The target is a Death-on-curing family protein from Alphaproteobacteria.

Target sequence: MTEPFWVSQAGVLRIHDLGLEIGGGAAGLRDAGLLASALARPVNLWAYGETDLFVLAAAYAEGIAGNHPFVDGNKRTGFMTADVFLARHGWLLSPVTDETHADMMVALARGQIDRGQAAAHFRDHAAPVP

Starting minibinder sequence: MLKIIIKLIYKFFKDKKEIKEFIKFFKKGGKFKDFNLSIFKSEENFAIFILLYRFYFQGRYSNKKLFKLFS

In silico complex, binder last:
């Protein structure tokens, strides 16, 4: 598999800023190291042989939501980052209700589902870019 | 909703050609197949564009709750 196009830290910071503009919340990056660690997860998985784009997207979501690098909007930013990653690689998440995607992200952040289950969620709700 | 998207486009993008293309895209009803993906100056700009696309066209009901519920 060709190396994926990664969402950079600069990209995630812009994604977070957009999330604040639309949905509100307090600004602030609490810990740049926790963000860097989260963004390393999908790259490391790929480097060790992971080729499933949905597992890589779930690693973004898991790392950002779980490491909690921002003051607010960690789950939101994690989901949006995974969404951008999939879109960059030809997959658009379908417009399901906010509750469906939100419930998955809450469960992921709480450890009630794992990365593989989050990947299955993304796979089940993705369609090729038209 | 279009006024909000235009405000966000001006806030998050600097390049006049990108801004004009994005506004044109949204005004024409946002057929993704009709959009020229080669105009993006950076991957960060692609990220913001795709999220605005989802907010405006796919999340009339869901992106609003998504942004509010995920705080």
């Amino acid at each position: 598999m060709t190396e994926p196009f990664w969402v950079s830290q600069a990209g995630v910071l812009r994604i977070h800023d957009l999330g604040l503009e639309i949905g509100g919340g307090a600004a602030g990056l609490r810990d740049a190291g926790l963000l860097a660690s989260a963004l390393a997860r999908p790259v490391n998985l790929w480097a060790y042989g992971e080729t499933d784009l949905f597992v890589l997207a779930a690693a973004y979501a898991e790392g950002i939501a779980g490491n909690h690098p921002f003051v607010d909007g960690n789950k939101r930013t994690g989901f949006m980052t995974a969404d951008v990653f999939l879109a960059r690689h030809g997959w658009l998440l379908s417009p399901v209700t906010d509750e469906t995607h939100a419930d998955m992200m809450v469960a992921l952040a709480r450890g009630q589902i794992d990365r593989g289950q989050a990947a299955a969620h993304f796979r089940d709700h993705a369609a090729p870019v038209p | 909703m279009l006024k909000i998207i235009i405000k966000l486009i001006y806030k998050f993008f600097k390049d006049k050609k990108e801004i004009k293309e994005f506004i044109k895209f949204f005004k024409k009803g946002g057929k993704f197949k009709d959009f020229n993906l080669s105009i993006f100056k950076s991957e960060e700009n692609f990220a913001i564009f795709i999220l605005l696309y989802r907010f405006y066209f796919q999340g009339r009901y869901s992106n609003k709750k998504l942004f509010k519920l995920f705080s």

All structures and binding outcomes described here are computational predictions, and none was measured.

The first candidate carried Phe46Ile, in the binder's third helix, and ranked better than the starting design. Phenylalanine had rested against target Ala87 and Arg88, whereas isoleucine met only Arg88. Binder Ile50 now reached Arg88 too, and binder Lys31 and Lys33 engaged target Pro130, so the smaller side chain may have let its surroundings settle closer. The substitution was kept.

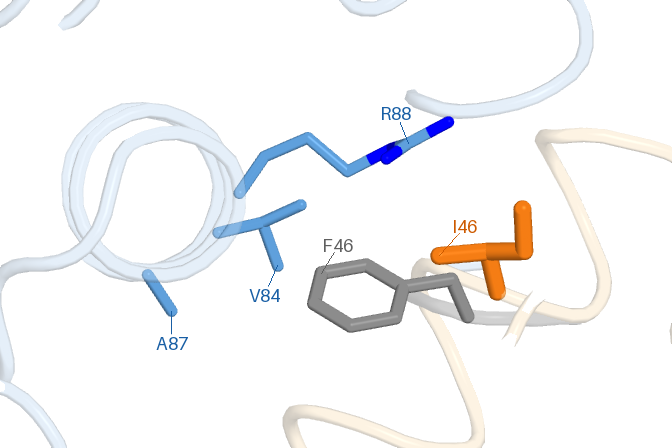
Phe46Ile beside target Val84, Ala87 and Arg88, with the old side chain gray, the new one orange and target residues blue. Here and below, any dashes link polar atoms that lie close in one sampled model; the text counts only contacts that most of the models share.

Ile4Tyr, in the first helix, left predicted affinity about level with the best design so far. Isoleucine had made no consistent contact with the target, and the longer tyrosine only grazed target Glu21 and Ile22. This candidate was set aside.

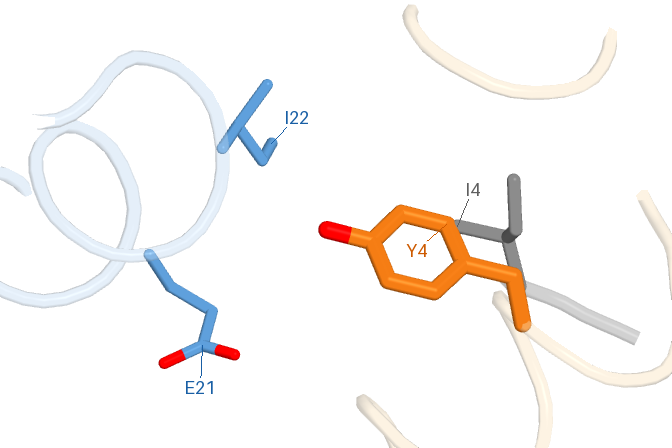
Ile4Tyr near target Glu21 and Ile22.

With Gln58Asp, in the third helix, the ranking hardly moved. Both side chains lay against target Pro95, and the added negative charge found no partner. Gln58 stayed.

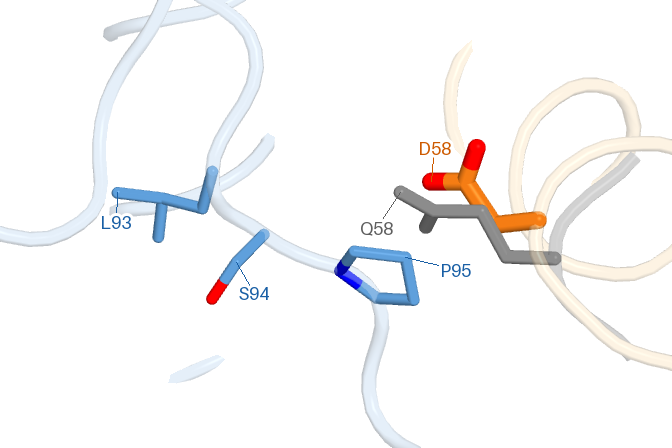
Gln58Asp with target Leu93, Ser94 and Pro95.

The next candidate combined Ile4Tyr with Arg60Ile, in the loop after the third helix, and its predicted affinity was higher. Arginine had held no lasting contact, but isoleucine settled against target Phe79 and Pro95, a nonpolar surface suited to a branched hydrocarbon. Next door, binder Tyr61 gained contacts with target Phe79 and Met80 and a hydrogen bond to Asp83, although contacts with target Pro130 were lost. Tyr4 again only skimmed the target and had made no difference alone, so the gain probably came from Ile60. Both substitutions were carried forward.

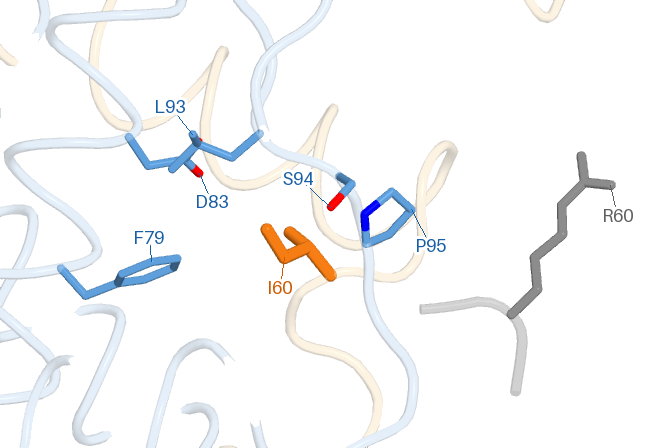
Arg60Ile near target Phe79, Asp83 and Pro95, with the old binder superimposed on the new pose.

Glu43Asn, in the third helix, ranked about the same as the best design so far. Glutamate's hydrogen bonds to target Ser8 gave way to one from asparagine to target Arg88, apparently an even trade. Glu43 was retained.

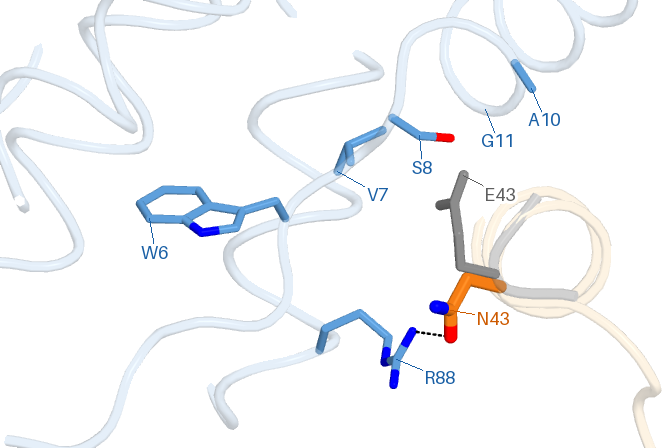
Glu43Asn among target residues including Ser8 and Arg88.

Phe22Leu, in the second helix, ranked better and joined the design. Neither residue engaged the target consistently, and elsewhere binder Leu69 lost its contact with target Glu99. The contacts do not explain this gain, though an effect on the binder's own fold is possible.

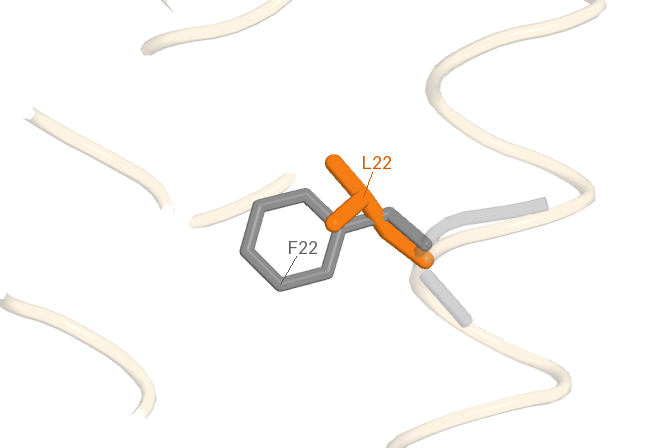
Phe22Leu, with no target residue near enough to be shown.

In the fourth helix, Leu66Thr left predicted affinity essentially unchanged and was not adopted. Leucine had leaned on target Asp98 and Glu99, while threonine only brushed these and Ala102. Acidic neighbours offer leucine little hydrophobic surface, which may be why loosening the contact cost so little.

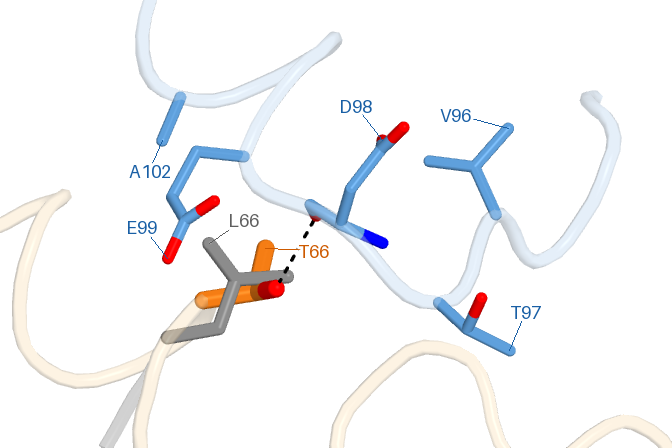
Leu66Thr near target Asp98, Glu99 and Ala102.

A candidate pairing Ile46Gln with Ser71Asn, at the binder's C-terminus, ranked level with the best design so far. Glutamine hydrogen-bonded to target Arg88, where isoleucine had simply rested against it. Asparagine, like serine before it, hydrogen-bonded to the backbone of target Gly73. Each position thus held on to its partner, and neither substitution was kept.

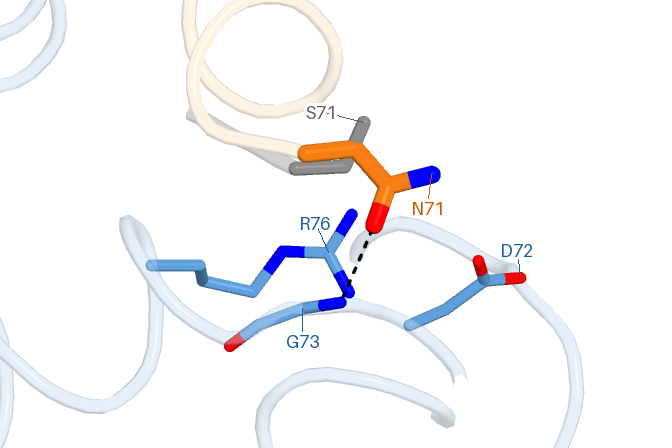
Ser71Asn with target Asp72, Gly73 and Arg76.

Gln58Trp lowered predicted affinity and was dropped. Glutamine had only grazed target Leu92 and Pro95, and the large indole made fuller contact with both. Farther along the helix, binder Glu43 and Glu44 changed partners, with Glu44 losing target Arg14. Similar shifts occurred in candidates whose ranking held, so the cause is unclear, but more contact did not mean a better design.

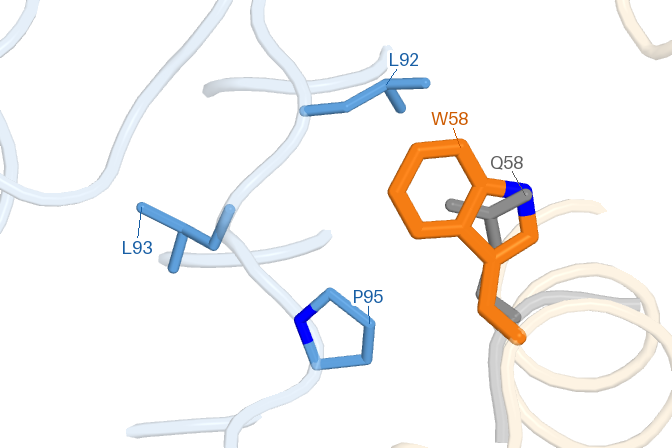
Gln58Trp beside target Leu92, Leu93 and Pro95.

Leu66Ile made no appreciable difference to the ranking. Isoleucine lay against target Asp98 and Glu99 just as leucine had, suggesting that this site cares little where the side chain branches. Leu66 remained.

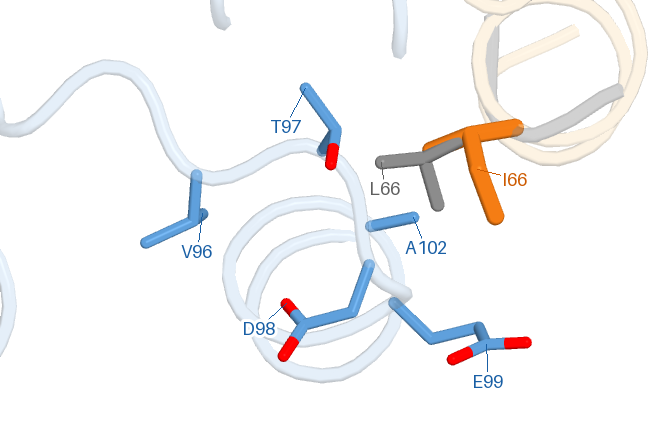
Leu66Ile near target Asp98, Glu99 and Ala102.

Glu43Pro came together with Lys68Val, in the fourth helix, and predicted affinity stayed about the same. Proline gave up the hydrogen bond to target Ser8, but binder Glu44 formed one instead, perhaps compensating. Valine lost only lysine's faint contacts with target Gly23 and Arg76. Neither was carried forward.

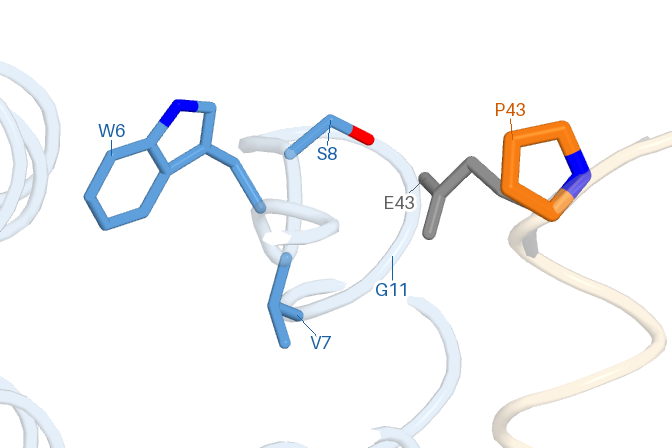
Glu43Pro with target Trp6, Val7, Ser8 and Gly11.

Asn45Glu, in the third helix, ranked on a par with the best design so far. Asparagine had hydrogen-bonded to target Arg14, whereas glutamate, despite its complementary charge, only brushed that arginine. Placing opposite charges nearby did not guarantee a salt bridge, and Asn45 stayed.

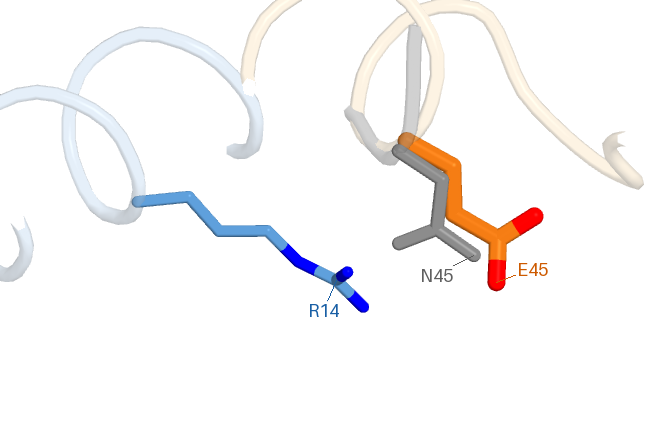
Asn45Glu beside target Arg14.

Predicted affinity was little changed by Lys68Tyr, which was set aside. The glancing contacts with target Gly23 and Arg76 disappeared, and the ring found no regular partner. As with valine, the result suggested that position 68 contributed little.

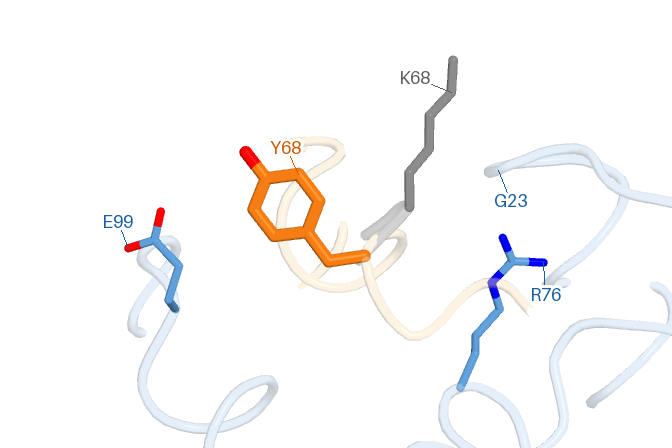
Lys68Tyr near target Gly23, Arg76 and Glu99.

Phe67Asp, in the fourth helix, ranked about the same. Phenylalanine had nestled among target Gly19, Ile22, Gly23, Arg76 and Met80, and aspartate maintained none of these contacts. Polar interactions appeared elsewhere, including a hydrogen bond from binder Tyr4 to the backbone of target Glu21, but they do not clearly explain why such a loss was tolerated. Phe67 was retained.

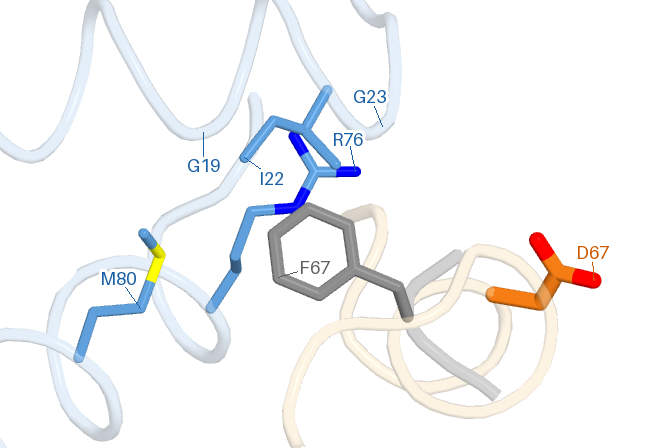
Phe67Asp with target Gly19, Ile22, Gly23, Arg76 and Met80.

With Glu44His, in the third helix, predicted affinity held steady. Glutamate had lain along target Ala10, Gly11 and Arg14, while histidine reached only Arg14, and binder Asn45 lost its hydrogen bond to that arginine. The lost contacts seemed dispensable, but with nothing gained in rank, Glu44 stayed.

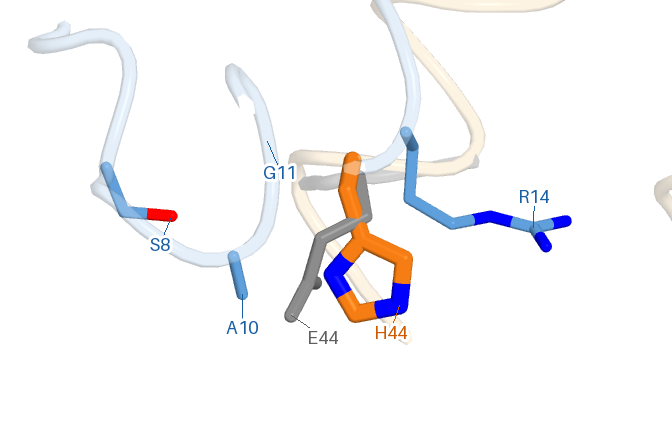
Glu44His near target Ser8, Ala10, Gly11 and Arg14.

One helical turn along, Ile48Asp ranked worse than the best design so far. Isoleucine had spanned target Arg14 and Leu18, whereas aspartate formed a salt bridge with Arg14 and let go of Leu18. In the binder's first helix, Leu8 and Lys11 also lost packing against target Glu21. The new charge pair apparently could not replace the nonpolar fit at Leu18, and the substitution was discarded.

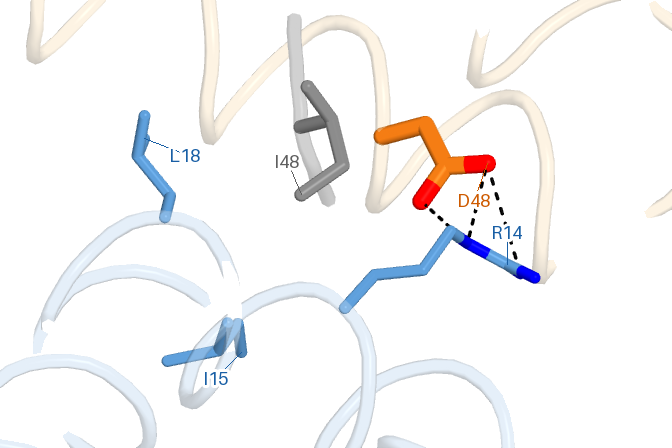
Ile48Asp beside target Arg14, Ile15 and Leu18.

Predicted affinity was lower when Ile50Trp and Arg54Trp were made together in the third helix. Ile50 had contacted target Val84, Ala87 and Arg88. Its replacement lost Arg88 but added Leu92, Val129 and a hydrogen bond to Asp83. Trp54 preserved arginine's hydrogen bond to the backbone of target Leu93 and reached Phe79 and Val96, but could not form the salt bridge with Asp83. Meanwhile, binder Ile60 came away from target Phe79 and Pro95. Crowding or the missing salt bridge could account for the result, and neither substitution can be blamed alone. Both were dropped.

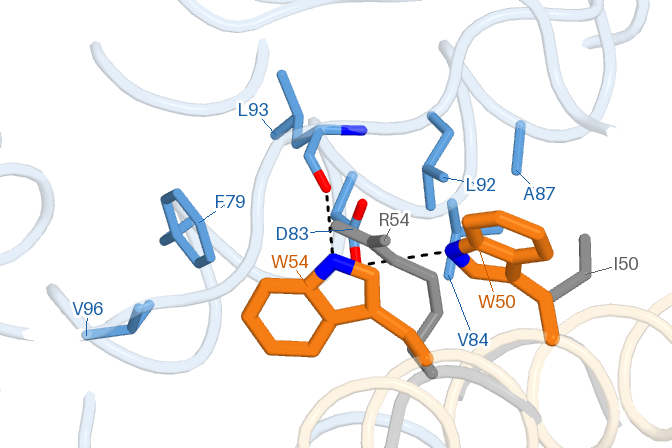
Ile50Trp and Arg54Trp among target residues including Phe79, Asp83, Val84 and Leu93.

Ala47Asp, also in the third helix, left the ranking about where it was. Alanine had sat against target Ile15 and Val84. Aspartate kept Val84, lost Ile15 and formed a salt bridge with target Arg88, which may have offset the cost of a charge beside nonpolar residues. Ala47 remained.

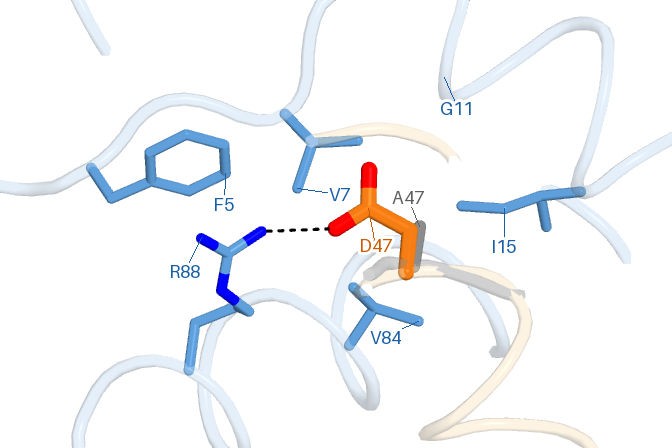
Ala47Asp near target Ile15, Val84 and Arg88.

The candidate carrying Ile48Trp and Phe70Met ranked worse and was not kept. Tryptophan retained target Arg14 but lost Leu18, as did binder Leu8. Methionine preserved most of phenylalanine's contacts, with target Arg76, Phe79, Ala102 and Met105, while exchanging His101 for Lys75. The loss of Leu18 echoed Ile48Asp and hints at position 48, but the two substitutions were not tested separately.

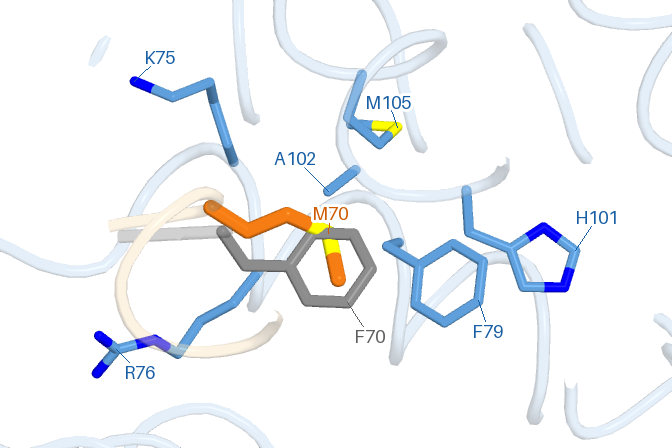
Phe70Met with target Lys75, Arg76, Phe79, His101, Ala102 and Met105.

The best design overall carried Ile4Tyr, Phe22Leu, Phe46Ile and Arg60Ile, and it ranked far better than the start, with a confidently predicted interface.

Final sequence: MLKYIIKLIYKFFKDKKEIKELIKFFKKGGKFKDFNLSIFKSEENIAIFILLYRFYFQGIYSNKKLFKLFS

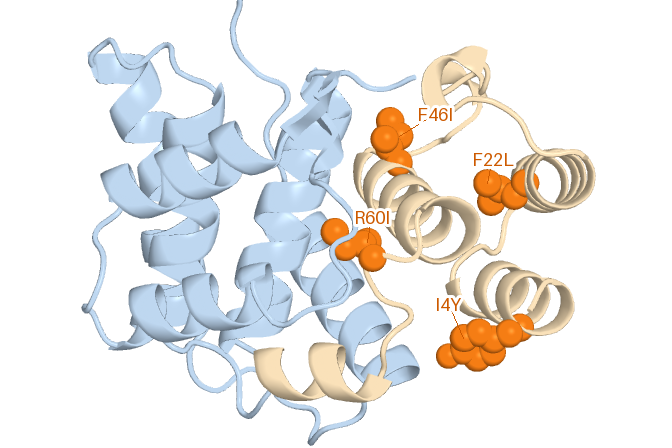
The whole final complex, with the target pale blue, the binder pale orange and the side chains that differ from the start as orange spheres.

Against this target, the predictions favored a largely nonpolar face on the binder's third helix, with Ala47, Ile48, Ile50, Leu51, Leu52 and Phe55 covering target Ile15, Leu18, Ile22, Met80, Val84 and Ala87. Binder Leu8 and Phe12 helped enclose target Leu18, although they, like several residues of that face, were never varied. A medium-sized aliphatic side chain appeared to suit position 48, since both candidates that replaced it lost Leu18 and ranked worse. At position 46, isoleucine was preferred to phenylalanine, and glutamine was tolerated in a paired substitution.

The favored designs also covered target Phe79 and Pro95 with a hydrophobic residue at binder position 60, while Arg54 and Tyr61 gave target Asp83 a positive charge and a hydrogen bond. Binder Phe67 and Phe70 extended the interface around target Arg76, though the ring at 67 could be lost without a drop in rank. Away from the interface, leucine was preferred to phenylalanine at binder position 22.

The predictions offered no reward for the substitutions tried at binder positions 43, 44, 45, 66 and 68. They argued against trading the nonpolar contact at position 48 for a salt bridge, and against adding bulk along the third helix, where every candidate that introduced tryptophan had lower predicted affinity.